Student: A tryptophan sits on a loop at this site, in the company of several prolines. The target is L-threonylcarbamoyladenylate synthase from Desulfacinum, or possibly one domain of it.

Target sequence: MGSGDMGCVKNLRRWRIDQGRVPEEALRLVGRGGVLVFPTETVYGLGGCPMDEKVIGRIFSIKDRPVGKPLPLVAAHLEAVRRAVAWWPSWAQALADAFWPGPLTLVLPAAPGFPRDLVSQQGTIALRISSHPVPKRLADACGGWIVATSANLSGEPPVRDPNKLSKTLLQRVDGLLDGGLLEKEVPSTVVELFPGEMPRWRCVRRGAVDPTGVARILGVEPAGSAD

Starting 85-residue minibinder: GDDDDDDDEDEDSEQFQLAGFIRYFERNFDELEEAGNYKDLEVLVDMAERYAEQFEARGVRLRPRYEKQYEEMMEQIAEFRRRRR

Co-folded model of the target and the binder:
């Protein structure tokens, strides 16, 4: 066993993560439909295999999360991103080249075949390629994608210190990959891309990536940003 | 009346996702057409055609209300293509 099991507190499986290596037991657990808390390049994430509708339902229940918003995904690699979307233009590729791996989440029309609660009511999916090895490795174990929503109950702040994770939340998950204190306090930046020959986009959430950097890469200001 | 074939609205994930995509398509189509932006419209229509091919390949049998929505989108695509020939 590489990163040791820190011992179960209240039946929680807990592994200390060293150098980004995910224990084989944790990979098997997530592959069988387990829901884990894990470190990311931003805040602690909560997730599991997105193609399992039971997993999706558990995540909403664990978080007391309102339905209708897409669950963010971490993709293992670009090929997995391309399989998840109905449309991937050259300028989306330019954003990927500039910001991935990293904390920029792109929202695009989803390809068919995803579970209903994973995509938005408008048929969109939210994804990034994370620079953190843990969610990327978990995504590989799940066929290319892992749900990576923030590891907090709905309405509570995101968590960077594993010792401050909600006890209520931890009692509801199958395991914790403890990566120690994370450096960032803000989530990924979320931008939505709209079909067209020329770039057209909006900033959904400001986060770790400055939207002016997105505008610079695309050569165009965001749409619909009236204050 | 209501032409739904399900008195207890228990939707399949596949049909729910299709309905979401159709709403996405219709909203964007209306906006781009009103603006006269036919190059972007062609991109949207190309995307919808590829989506439809992928969806049909999955072999999902649609309930009547979703089939009607789908046929309406496909007719709108066909009309666009006819006017642009």
């Amino acid at each position: 066993m590489g990163s040791g099991d820190m011992g179960c507190v209240k039946n929680l499986r807990r592994w200390r993560i060293d150098q980004g290596r995910v224990p084989e037991e944790a990979l098997r657990l997530v592959g069988r439909g387990g829901v884990l808390v894990f470190p990311t390049e931003t805040v602690y994430g909560l997730g599991g295999c997105p193609m399992d509708e039971k997993v999706i339902g558990r995540i909403f229940s664990i978080k007391d999360r309102p339905v209708g918003k897409p669950l963010p995904l971490v993709a293992a690699h670009l090929e997995a991103v391309r399989r998840a979307v109905a449309w991937w233009p050259s300028w989306a590729q330019a954003l990927a080249d500039a910001f991935w791996p990293g904390p920029l989440t792109l929202v695009l029309p989803a390809a068919p075949g995803f579970p209903r609660d994973l995509v938005s009511q408008q048929g969109t999916i939210a994804l990034r390629i994370s620079s953190h090895p843990v969610p990327k490795r978990l995504a590989d174990a799940c066929g290319g994608w892992i749900v990576a929503t923030s590891a907090n109950l709905s309405g509570e702040p995101p968590v960077r210190d594993p010792n401050k994770l909600s006890k209520t939340l931890l009692q509801r998950v199958d395991g914790l990959l403890d990566g120690g204190l994370l450096e960032k306090e803000v989530p990924s930046t979320v931008v939505e891309l709209f079909p067209g020959e020329m770039p057209r986009w909006r900033c959904v959430r400001r986060g770790a990536v400055d939207p002016t950097g997105v505008a610079r890469i695309l050569g165009v200001e965001p749409a619909g940003s009236a204050d | 009346g209501d032409d739904d074939d399900d008195d207890d609205e228990d939707e399949d994930s596949e049909q729910f996702q299709l309905a979401g995509f159709i709403r996405y398509f219709e909203r964007n189509f209306d906006e781009l057409e009103e603006a006269g932006n036919y190059k972007d419209l062609e991109v949207l229509v190309d995307m919808a055609e590829r989506y439809a091919e992928q969806f049909e390949a999955r072999g999902v049998r649609l309930r009547p209300r979703y089939e009607k929505q789908y046929e309406e989108m496909m007719e709108q695509i066909a009309e666009f293509r006819r006017r642009r020939r």

How do the two meet?

Tutor: That tryptophan is the target's Trp87, and the site is mostly loops. The binder lays two helices across it, the first reaching Arg116 and Gln121, the second Trp87 and Pro112, and both touching Pro195. All structures and outcomes here come from computer prediction, with nothing measured in an assay.

Student: Would Gly20→Asn with Phe55→Ile make the binder worse or better?

Tutor: Worse, by prediction. In the first helix, Gly20 only grazes the target, whereas Asn20 rests against its Gln121 and hydrogen-bonds to its Ser120 backbone. In the second, Ile55 keeps the contact with target Pro112. But the binder's Gln17 loses its hold on Ala111, Pro112 and Gly113. The larger residue at 20 may displace it, though either substitution could be responsible.

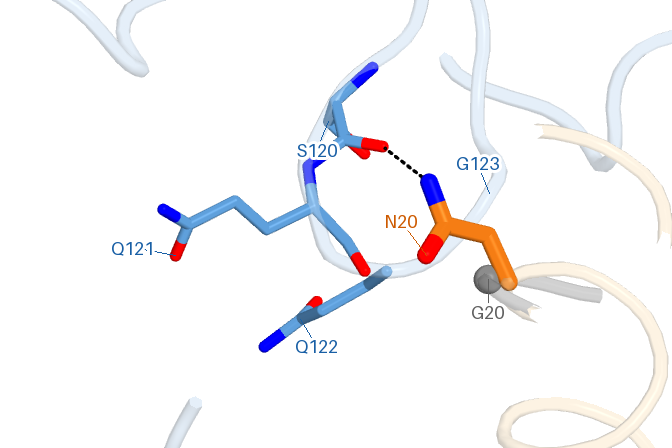
Gly20→Asn beside target Ser120, Gln121 and Gln122, with the old side chain gray, the new one orange and target residues blue. These views use one predicted model apiece and draw its polar contacts as dashes; the description keeps to bonds found in a majority of the models.

Student: If the starting design acquires Tyr24→Glu, which way does binding move?

Tutor: Downward, most likely. Tyr24, in the first helix, covers the target's Pro109, Thr124 and Pro195, while glutamate reaches only Gln122. The binder's Arg23 also loses its hydrogen bond to the Gln121 backbone, and its Leu44 leaves Pro195. A small charged group is probably a poor replacement for a broad ring on this largely nonpolar surface.

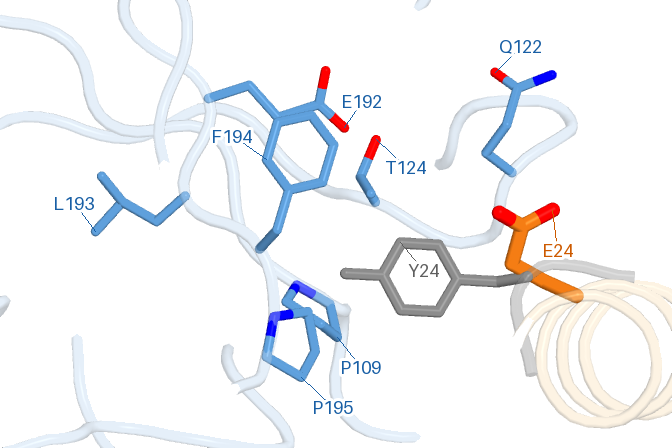
Tyr24→Glu with target Pro109, Gln122, Thr124 and Pro195.

Student: Is binding preserved with Met47→Glu?

Tutor: No, it is predicted to fall sharply. Met47 extends from the second helix to the target's Ala86, Trp87, Pro109 and Pro195. With glutamate, the binder cannot be placed reliably, so there are no new contacts to read. Burying a charge in that greasy patch is the likely cost.

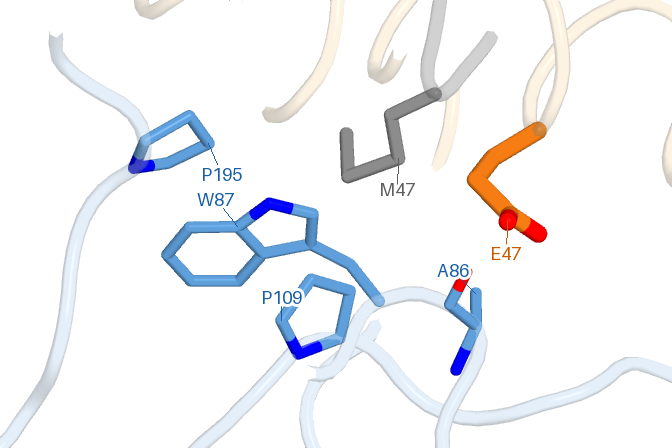
Met47→Glu with target Ala86, Trp87, Pro109 and Pro195.

Student: Phe55→Met: good idea or bad?

Tutor: Bad; predicted binding drops. Methionine still touches target Pro112, but the binder's Tyr51 loses Ala111 and its Arg58 loses Pro112 and Gly113. Gains elsewhere, binder Asn28 against Pro195 and a salt bridge from binder Glu31 to Arg200, do not compensate. A flat ring may support this end of the interface better than a flexible chain.

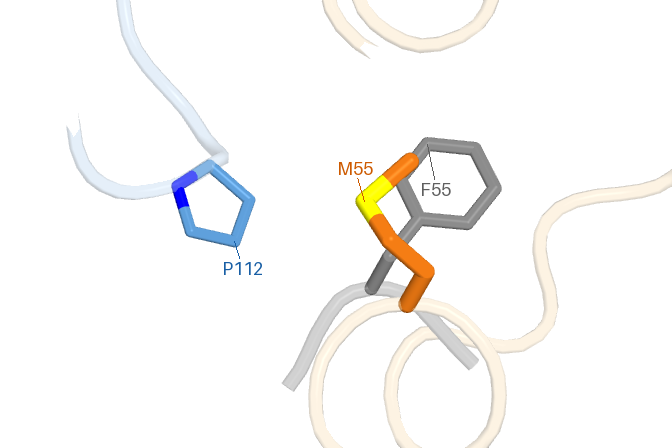
Phe55→Met beside target Pro112.

Student: Is Glu11→Arg with Asp40→Glu an upgrade or a downgrade?

Tutor: A large downgrade in the prediction. Neither residue at binder position 11 keeps a lasting contact. In the second helix, Glu40 retains the aspartate's contact with target Gly196 and its hydrogen bond to the Glu197 backbone, and now leans on Glu197 too. The binder's Tyr51 loses Ala111. Such small shifts don't explain so large a fall.

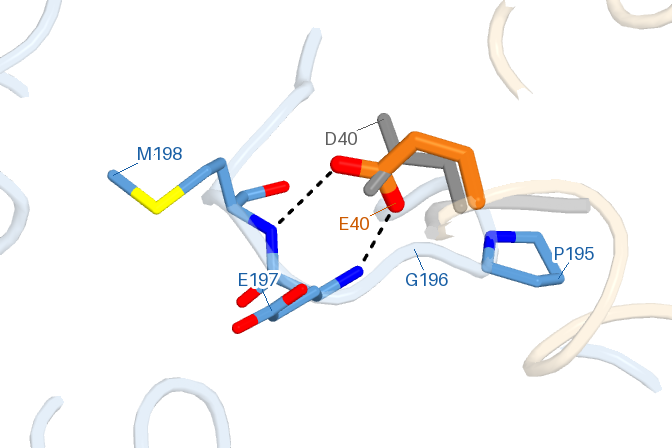
Asp40→Glu beside target Gly196 and Glu197.

Student: Would Phe55→His make things worse or better?

Tutor: Worse, as modelled. Phenylalanine lies against target Pro112, while histidine only brushes it. Taken with the methionine result, this suggests that the position wants a ring that is both large and nonpolar.

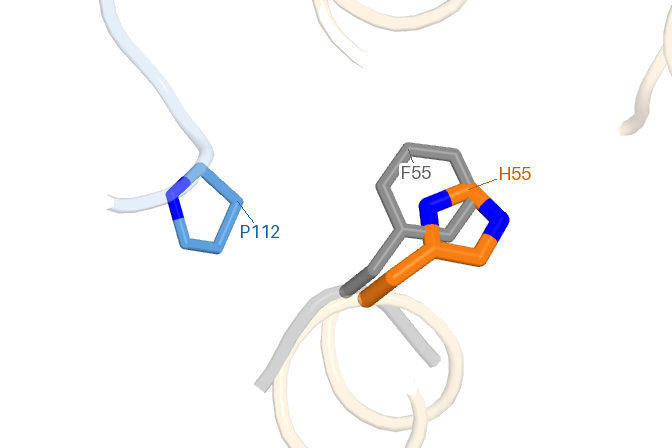
Phe55→His beside target Pro112.

Student: Suppose the starting design takes Phe16→Tyr and Met47→Ile. Where does binding go?

Tutor: Upward, most likely, and this becomes the current lead. Tyr16, in the first helix, lies against target Arg116 as phenylalanine did. Ile47 keeps Trp87 and Pro195 but gives up Ala86 and Pro109, and the binder's Asn28 gains Pro195. A stiffer side chain at 47 might seat the helices better, or the tyrosine hydroxyl might suit the polar surroundings of arginine. This step cannot separate them.

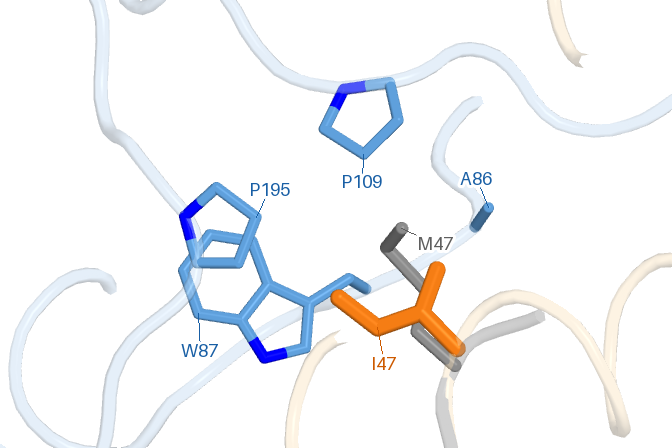
Met47→Ile with target Ala86, Trp87, Pro109 and Pro195.

Student: Does the current lead keep its binding with Glu11→Asp and Ser13→Thr?

Tutor: No, predicted binding is reduced. Position 11 stays out of contact. Ser13, early in the first helix, hydrogen-bonds to the target's Glu53 and Arg116 backbone. Threonine makes neither bond and simply rests against Pro115 and Arg116, although the Glu31 salt bridge to target Arg200 appears. Its extra methyl may sit awkwardly, but the change at 11 could also contribute.

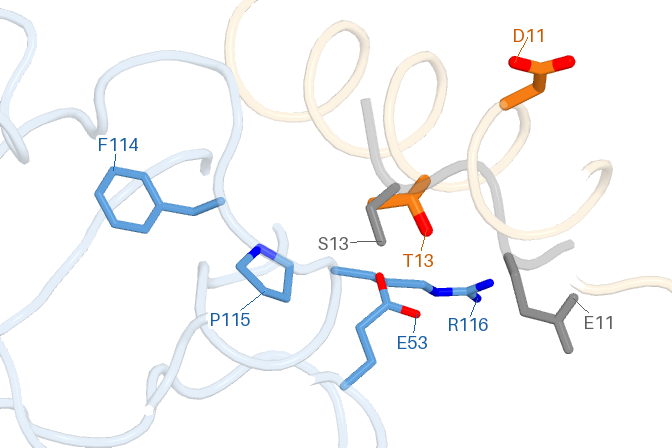
Ser13→Thr and Glu11→Asp, with target Glu53, Pro115 and Arg116.

Student: Arg23→Lys with Ile47→Val: good idea or bad?

Tutor: Bad; computed binding falls steeply. Arg23, in the first helix, hydrogen-bonds to the target's Gln121 backbone, whereas lysine finds no stable partner despite having the same charge. Valine, one carbon smaller than isoleucine, keeps Trp87 but loses Pro195, as does the binder's Asn28. Either shortening could matter.

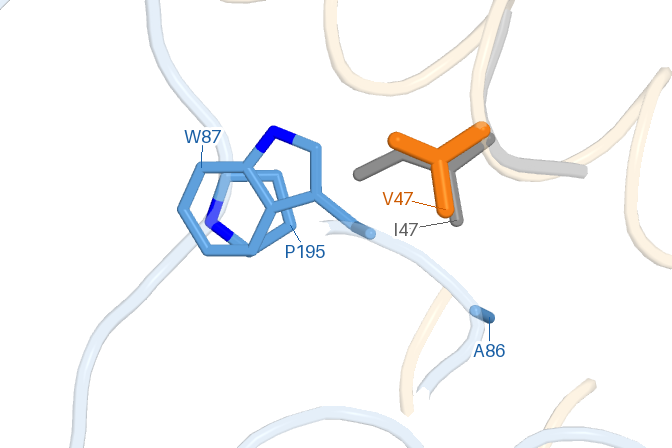
Ile47→Val with target Ala86, Trp87 and Pro195.

Student: Is Gln17→Glu with Ile47→Val an upgrade or a downgrade?

Tutor: A large predicted downgrade. In the current lead, Gln17 hydrogen-bonds to the target's Pro115 backbone and touches Val119. Glutamate moves to Pro112 and the Gly113 backbone, perhaps because it cannot donate a hydrogen bond as the amide can. Val47 again reaches only Trp87. Valine is common to both steep falls, which makes it suspect without isolating it.

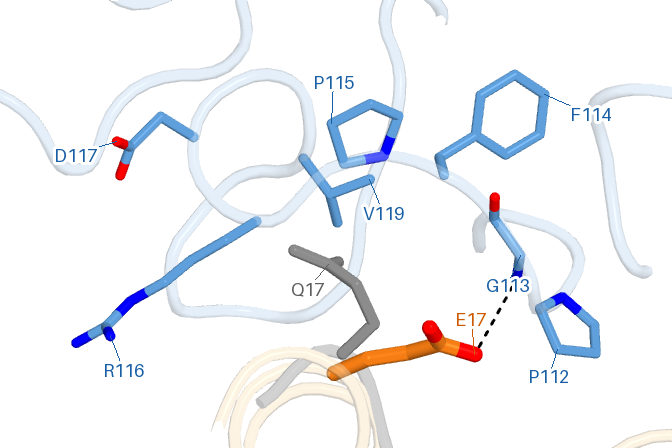
Gln17→Glu along the target loop from Pro112 to Val119.

Student: Would Leu32→Phe with Ile47→Ala be worse or better?

Tutor: Far worse, by prediction. Leu32, in the first helix, only skims target Arg200, while phenylalanine reaches Pro195. The binder also gains Phe21 against Pro109, plus a hydrogen bond from Asn28 and a salt bridge from Glu31 to Arg200. Yet Ala47 touches only Trp87. Shrinking 47 may leave a gap that these additions cannot offset, though Phe32 could share the blame.

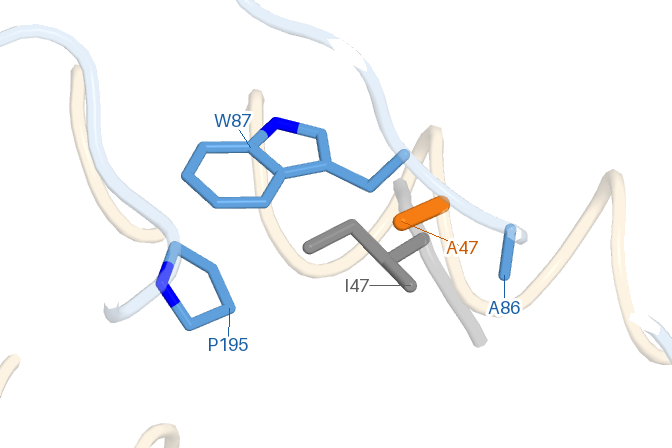
Ile47→Ala with target Ala86, Trp87 and Pro195.

Student: If the current lead acquires Ile47→Met and Tyr51→Phe, which way does binding move?

Tutor: Downward, most likely. Methionine regains the target's Ala86 and Pro109. One turn along the helix, Phe51 keeps Pro112 but loses the tyrosine's contact with Ala111. The binder's Gln17 also leaves Val119, and its Asn28 leaves Pro195. The result fits a preference for Ile47, for the hydroxyl of Tyr51, or for both.

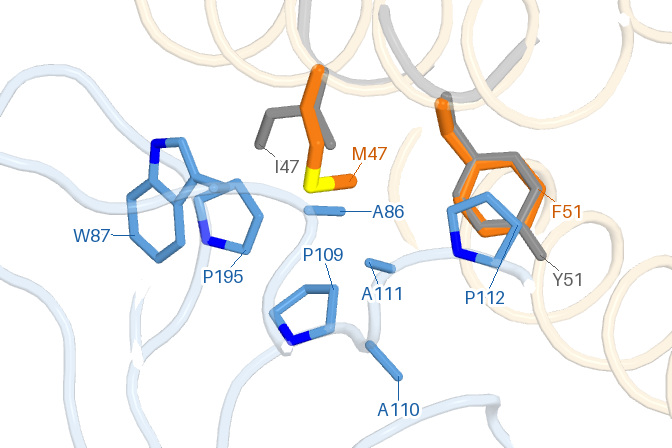
Ile47→Met and Tyr51→Phe, with target Trp87, Pro109, Ala111, Pro112 and Pro195.

Student: Is binding preserved with Asn28→Phe?

Tutor: Preserved and improved, in the prediction, so this is now the current lead. In the first helix, Asn28 touches target Pro195, while phenylalanine covers both Pro195 and Phe194. The binder's Glu31 forms its salt bridge with Arg200, and its Ile47 loses Pro195. That salt bridge also appears in weaker variants, so burying a ring against nonpolar neighbours is the likelier reason for the gain.

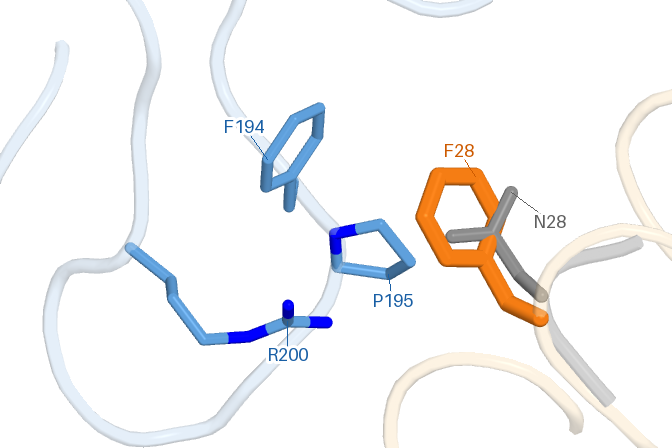
Asn28→Phe with target Phe194, Pro195 and Arg200.

Student: Glu9→Arg: good idea or bad?

Tutor: Neither, really. Predicted binding holds steady, and the current lead stays. Glu9, at the start of the first helix, has no lasting contact, and arginine only grazes target Arg116. The position is probably too peripheral for its charge to matter much.

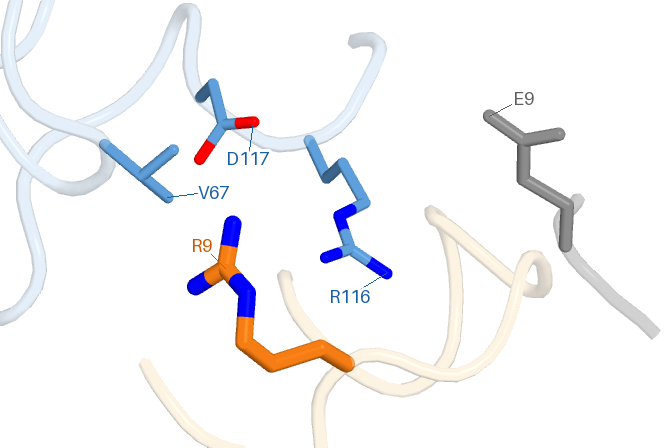
Glu9→Arg near target Arg116 and Asp117, with the old binder laid onto the new pose.

Student: Is Ser13→Asp with Gly20→Ala an upgrade or a downgrade?

Tutor: Neither; the prediction moves sideways, and the pair is not kept. Asp13 loses the serine's hydrogen bonds, leans on target Arg116 and brings a negative charge close to Glu53. Ala20, like glycine, only brushes the loop around target Gln121, and the binder's Gln17 loses Val119. Alanine's helix preference might offset a cost, or the serine's bonds may be dispensable. The contacts don't settle it.

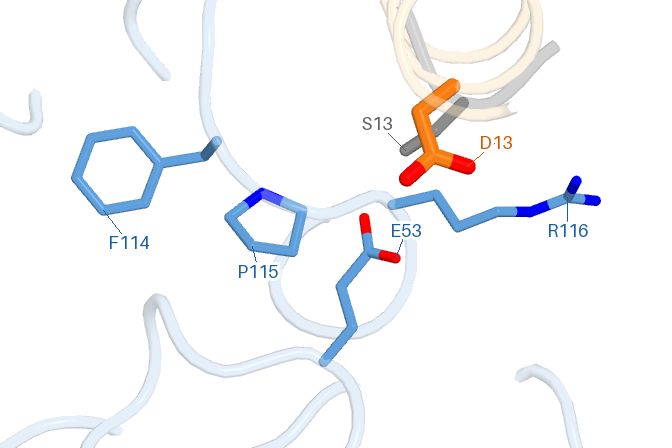
Ser13→Asp with target Glu53, Pro115 and Arg116.

Student: Which design is best overall?

Tutor: The one carrying Phe16→Tyr, Met47→Ile and Asn28→Phe. It is predicted to bind far better than the start, with a confidently modelled interface.

Final sequence: GDDDDDDDEDEDSEQYQLAGFIRYFERFFDELEEAGNYKDLEVLVDIAERYAEQFEARGVRLRPRYEKQYEEMMEQIAEFRRRRR

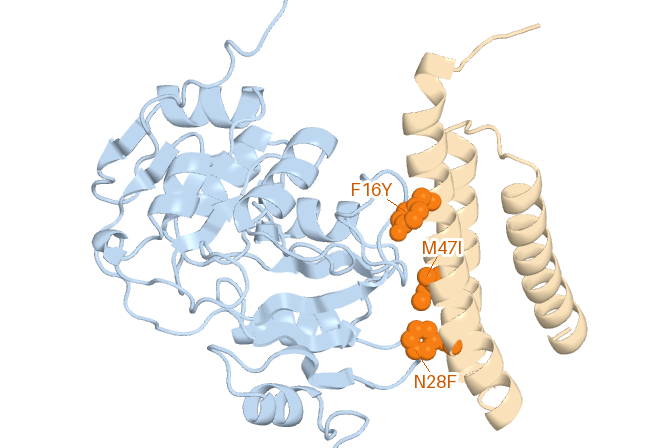
The final complex, with the target pale blue, the binder pale orange and side chains that differ from the start as orange spheres.

Student: So what does this target want from a binder?

Tutor: The predictions favor nonpolar cover for its loops. Clearest are the binder's aromatic rings: Tyr24 over Pro109, Thr124 and Pro195, Phe28 over Phe194 and Pro195, and Phe55 against Pro112. Position 47 appears to need a sizeable hydrophobic side chain against Trp87, with isoleucine in the best design.

With less certainty, because they change only in pairs, the predictions favor keeping binder Tyr16 against Arg116, Tyr51 against Ala111 and Pro112, and a small residue at 20. The same goes for Gln17, Arg23 and Asp40, which hydrogen-bond to the target's backbone.

They argue against glutamate at 24 or 47, methionine or histidine at 55, and probably valine or alanine at 47. Extra contacts at the rim are not enough on their own to make a better design.